Interviewer: The target is a DUF3764 domain-containing protein from an unclassified Synechococcus.

Target sequence: MSVLVMTVTTVITLKINVPFSEWVKSFDSDLGAQRHAEFGIKPLYRGVSKADRSKIVVIHQAPEGAADAFIQKYGEWISSHGVDLSTAEVGEWLEE

Starting nanobody, numbered sequentially: EVQLVESGGGLVQAGGSLRLSCVASGITSGLDFMAWYRQPPGNERDWVATIVGDDTYYADSVKGRFTVSRDNAKNTLYLQMNSLEPEDTATYYCWDLENQIWGQGTLVTVSS

Co-folded model of the target and the binder:
Amino acid sequence: MSVLVMTVTTVITLKINVPFSEWVKSFDSDLGAQRHAEFGIKPLYRGVSKADRSKIVVIHQAPEGAADAFIQKYGEWISSHGVDLSTAEVGEWLEE
Amino acid sequence: EVQLVESGGGLVQAGGSLRLSCVASGITSGLDFMAWYRQPPGNERDWVATIVGDDTYYADSVKGRFTVSRDNAKNTLYLQMNSLEPEDTATYYCWDLENQIWGQGTLVTVSS
């Protein structure tokens, strides 16, 4: 039986060292959109914690493993826009 | 083991068309998550197009001119390239994300 590529919902929390409005410019940029599309990543949500303005959440729909591959390839770019990748917590959630 | 072999490259005049093929062997999951990249002479490898299930994605520089598709019965990924420009000159590679392997590449030269 063939192994099929699964779509997962990926929830990522991480810390930023710039204001949310500045980080959003990179996340919403044309370059950001192309880099997500390269890995089949569909951004669903981006937000900042009400209690801690340096903590953000990102939610994707993506093929299993695509978020990890994206971070591996573009980690320097992600960090250059204020993300502390050492704080990243990644969870993959299945849709029934 | 998985192997990818690209073909269909060659010399073409600007405005012309080519279709590249990427034949896969040893694939057990089909061609569900595949991509095309290209490496222009003296430059780094650039993303061209991705296919995931039935969804396709394109770099802005090729959108509207290139179409990725697959034929699972032949284990073959295709890249149809239309309205070619000299800037499309590159070695084209297919990539299988799931198995993390590259093909050997096929050269496309677009003359003006």

Designer: Every gain, loss or tie described here, like every structure, is computed rather than measured.

Interviewer: What does the nanobody mutation D55V, in CDR2, do?

Designer: It is expected to give a weaker binder. D55 forms a salt bridge with the target's K42, whereas uncharged valine finds no lasting contact. The starting design remains the reference.

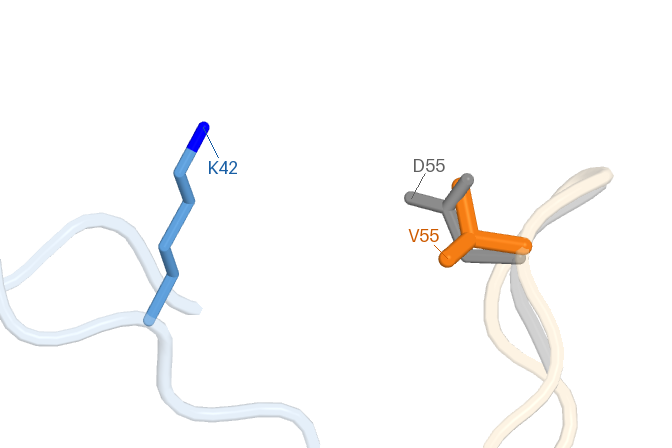
D55V beside target K42, with the old side chain gray, the new one orange and the target blue. These views use one predicted model apiece and draw its polar contacts as dashes; the description keeps to bonds found in a majority of the models.

Interviewer: And F33I, in CDR1?

Designer: Predicted binding is about the same, so the reference stays. F33 lies against the target's V5, F39, P63 and A66, while isoleucine keeps only P63. The contacts don't explain why this costs so little.

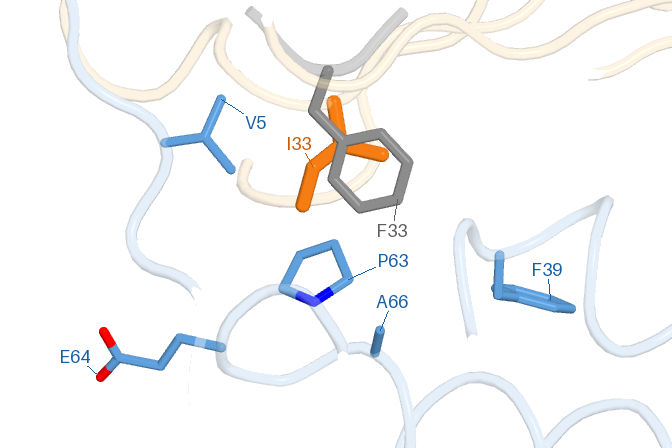
F33I with target V5, F39, P63 and A66.

Interviewer: What about its neighbor, D32Y?

Designer: This design is expected to be a stronger binder and becomes the reference. Like aspartate, tyrosine rests against the target's V5, but it also hydrogen-bonds to T7, and the binder's E98 now meets V5. A ring with a polar tip plausibly suits this mix of greasy and polar surface.

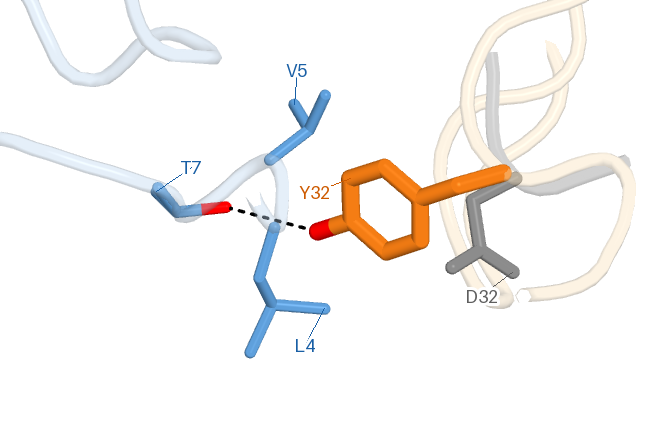
D32Y with target L4, V5 and T7.

Interviewer: How does A59L fare, in CDR2?

Designer: No real change in binding is expected, and alanine stays. Leucine presses against the target's Q34, which alanine only grazes, but the binder's D60 loses its hydrogen bonds and packing there. The effects may cancel.

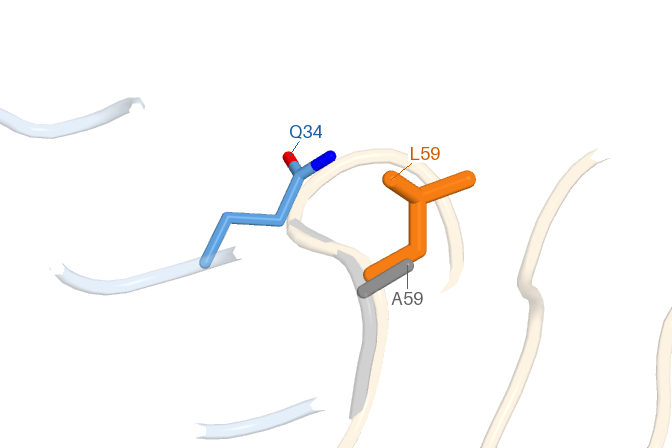
A59L with target Q34.

Interviewer: What happens with Y57F and A59S together?

Designer: The pair is expected to make a stronger binder, giving a new reference. F57 covers the target's A37, G40 and K42 just as tyrosine does, and S59, like alanine, only brushes Q34. These contacts don't account for the gain, and neither mutation can be credited alone.

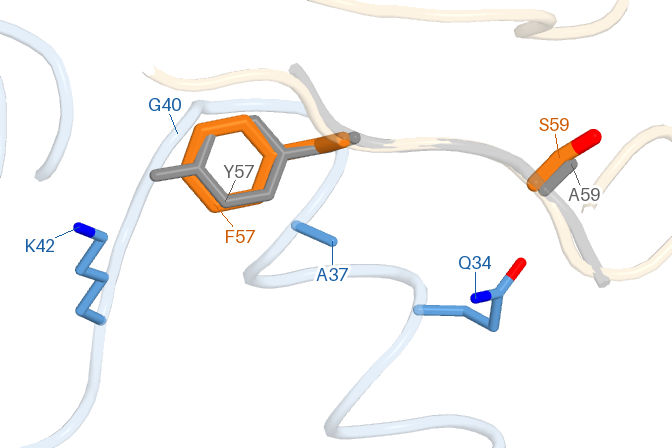
Y57F and A59S with target Q34, A37, G40 and K42.

Interviewer: What does D55N do?

Designer: A much weaker binder is expected, so aspartate stays. Asparagine has a similar shape but no charge, and the salt bridge to the target's K42 fades to a glancing contact. Hydrogen bonds from the binder's Y32 to T7 and D60 to Q34 also disappear. Shape alone seems insufficient.

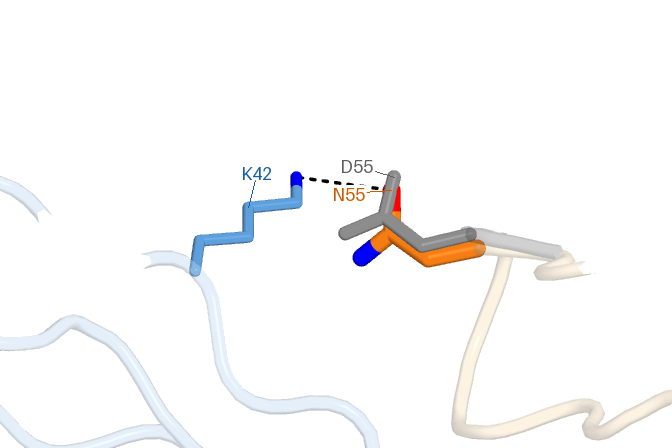
D55N with target K42.

Interviewer: And S29T, in CDR1?

Designer: Binding is predicted to hold level, leaving the reference unchanged. Serine skims the target's V3, and threonine skims S2, V3 and L4. Such light contact probably gives the extra methyl little to do.

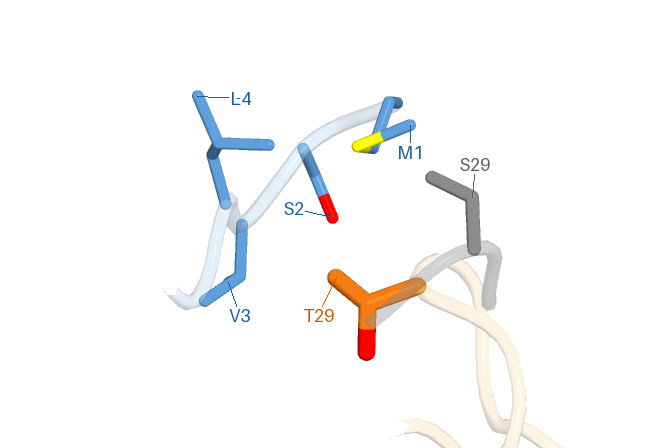
S29T with target residues M1 through L4.

Interviewer: How about D55L?

Designer: It is expected to be a far weaker binder and is dropped. Leucine cannot reproduce aspartate's charge pairing with the target's K42. The model finds no reliable placement for this nanobody, so its new contacts are unknown.

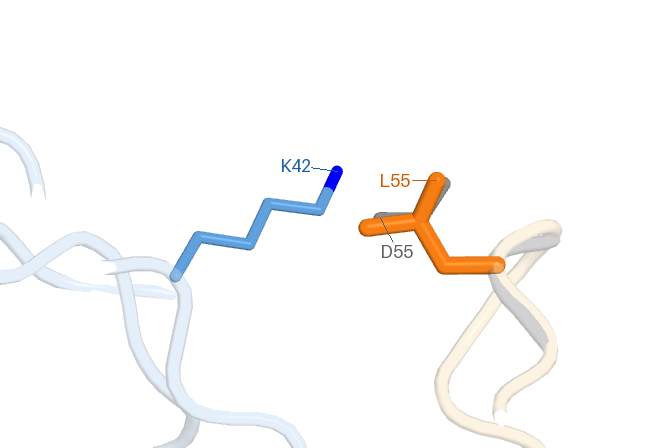
D55L laid onto the earlier design's pose, beside target K42.

Interviewer: What comes of combining Y32P with V52M, in CDR2?

Designer: The prediction is a much weaker binder, and neither is kept. Proline lies against the target's V3 and V5 but lacks tyrosine's hydrogen bond to T7. Methionine retains valine's contact with P63 and reaches V5 and G40. The whole pose shifts, and either mutation could be responsible.

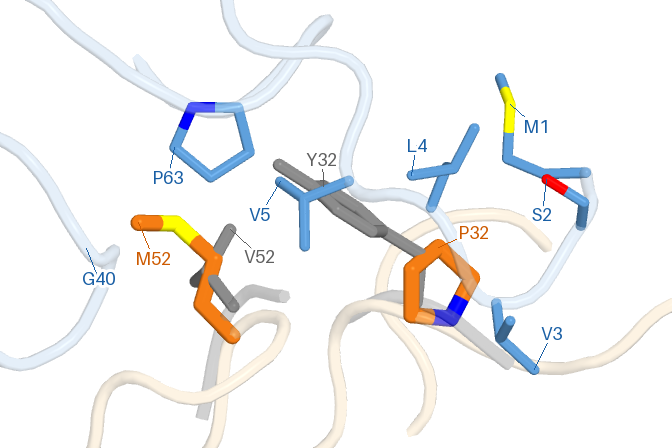
Y32P and V52M with target V3, V5, G40 and P63.

Interviewer: And Y32L with Y58H, in CDR2?

Designer: We expect a weaker binder, so the reference stands. Leucine trades the hydrogen bond to the target's T7 for nonpolar contact with V3 and V5. Meanwhile, Y58's backbone hydrogen bond to Q34 dwindles to a faint touch with histidine. This design cannot separate those losses.

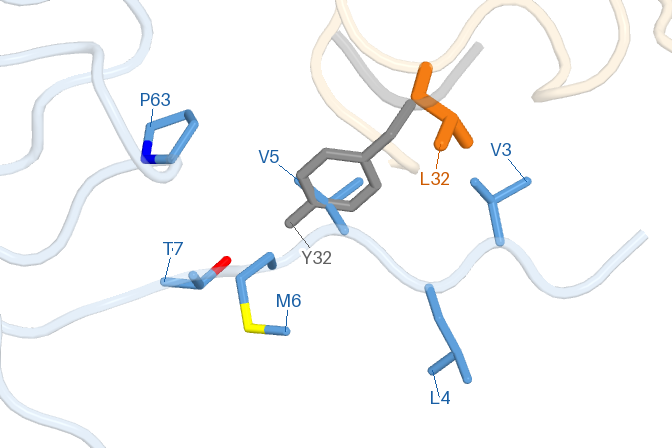
Y32L with target V3, V5 and T7.

Interviewer: What does Y58F do by itself?

Designer: It is expected to be neither a stronger nor a weaker binder, and tyrosine stays. Phenylalanine also gives up the backbone bond and only grazes the target's Q34. That bond seems dispensable, which points toward Y32L in the previous design, though histidine could carry its own cost.

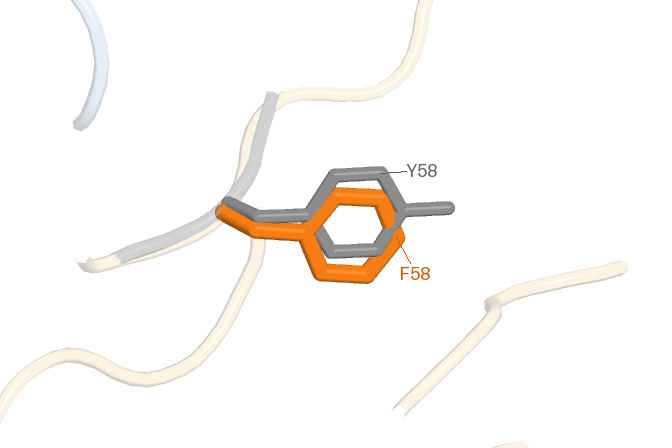
Y58F, with no target residue close enough to be drawn.

Interviewer: What about F57Q?

Designer: Expect a weaker binder, so phenylalanine remains. Its ring spans the target's A37, G40 and K42, while glutamine holds only A37. The binder's Y32 also loses its bond to T7. A broad, flat ring probably covers this patch better than a flexible polar chain.

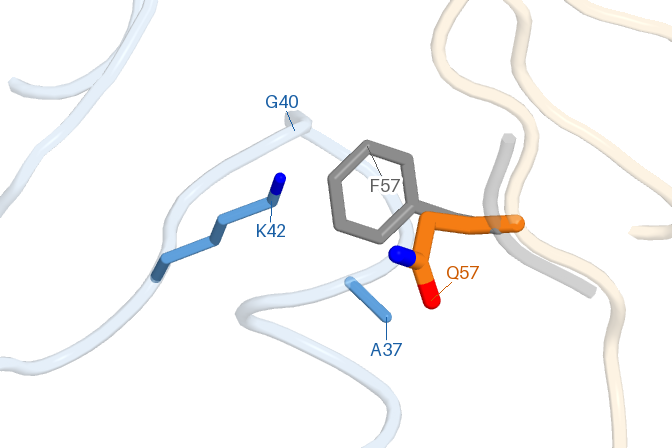
F57Q with target A37, G40 and K42.

Interviewer: How does F33L turn out?

Designer: This design is expected to be a weaker binder and is set aside. In the current reference, F33 touches the target's F39, P63 and A66, and leucine keeps only P63. Yet isoleucine does likewise with no clear penalty in the starting design, so lost contact is not the whole explanation. Branching or the other mutations may matter.

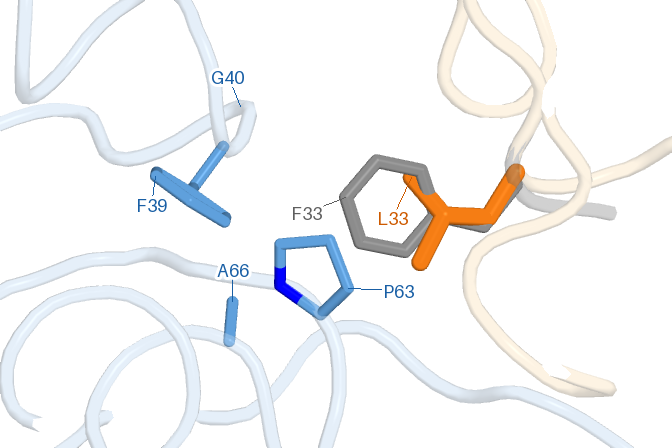
F33L with target F39, P63 and A66.

Interviewer: And L97F, in CDR3?

Designer: A stronger binder is expected, and it becomes the reference. Leucine touches the target's F39 in the starting design but has no stable contact by this stage. Phenylalanine settles against F39, and the binder's T50 gains packing with E38. The larger ring likely bridges the gap to its aromatic partner.

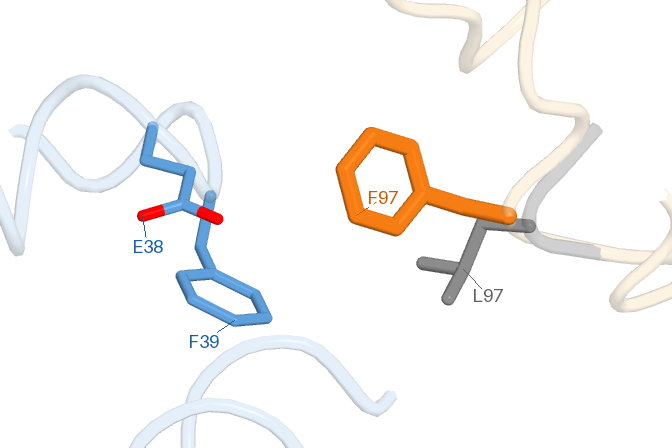
L97F with target E38 and F39.

Interviewer: What about D55G together with S59D?

Designer: They are expected to yield a far weaker binder, and both are discarded. Glycine forfeits the salt bridge to the target's K42. D59 hydrogen-bonds to Q34, which serine only brushes, but the binder's W47 loses its packing there and D60 its hydrogen bonds. The damage fits the other position 55 results, though S59D may contribute.

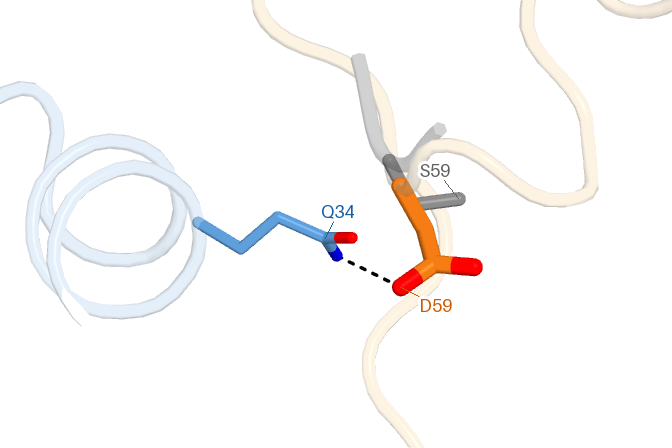
S59D with target Q34.

Interviewer: What does F97V do?

Designer: The expected result is a weaker binder, so F97 stays. Valine makes no sustained contact with the target's F39, and the binder's T50 loses its packing against E38. As with leucine, being hydrophobic seems insufficient without the reach.

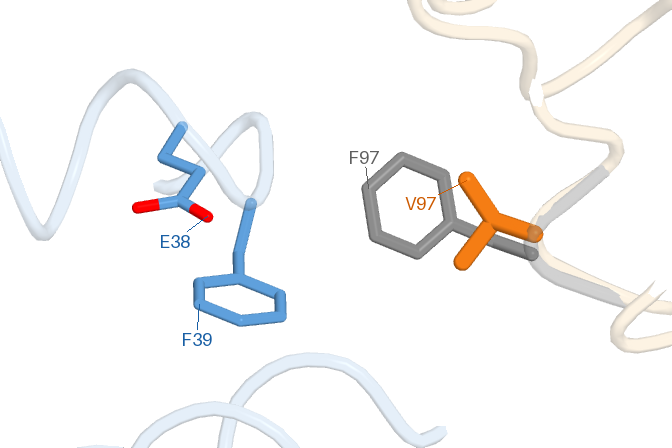
F97V with target E38 and F39.

Interviewer: Which design is best overall?

Designer: The one carrying D32Y, Y57F, A59S and L97F. It is expected to be a far stronger binder than the starting nanobody, and its interface is modelled with confidence.

Final sequence: EVQLVESGGGLVQAGGSLRLSCVASGITSGLYFMAWYRQPPGNERDWVATIVGDDTFYSDSVKGRFTVSRDNAKNTLYLQMNSLEPEDTATYYCWDFENQIWGQGTLVTVSS

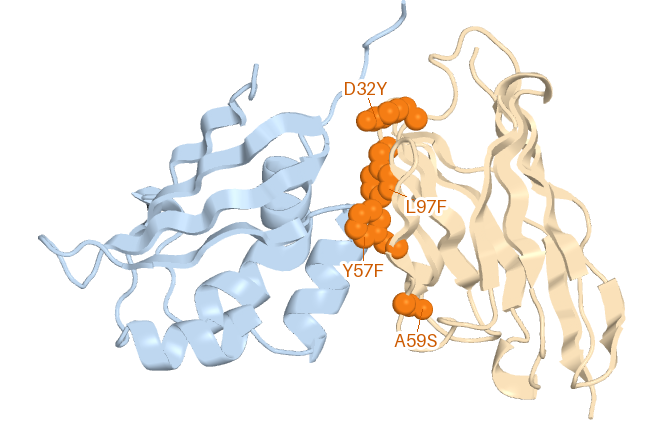
The final complex, target pale blue and binder pale orange, with side chains that differ from the start as orange spheres.

Interviewer: So what does this target want from a binder?

Designer: The predictions favor a negative charge at binder position 55, facing the target's K42, and aromatic rings around it on the binding face. These are tyrosine at 32 to meet V5 and hydrogen-bond to T7, phenylalanine at 57 across A37, G40 and K42, and phenylalanine at 97 against F39. F33 covers V5, F39, P63 and A66, although isoleucine is tolerated in the starting design.

The binder's Y37, W47, T50 and D60 hold the target's helix from Q34 to E38, and V52 meets P63, but none is varied alone. Positions 29, 58 and 59 accept some substitutions with little predicted effect.

The predictions argue against removing the charge at 55, placing glutamine at 57 or leucine at 33, and shrinking 97. Designs that replace Y32 with proline or leucine also fare worse, though each carries a second mutation.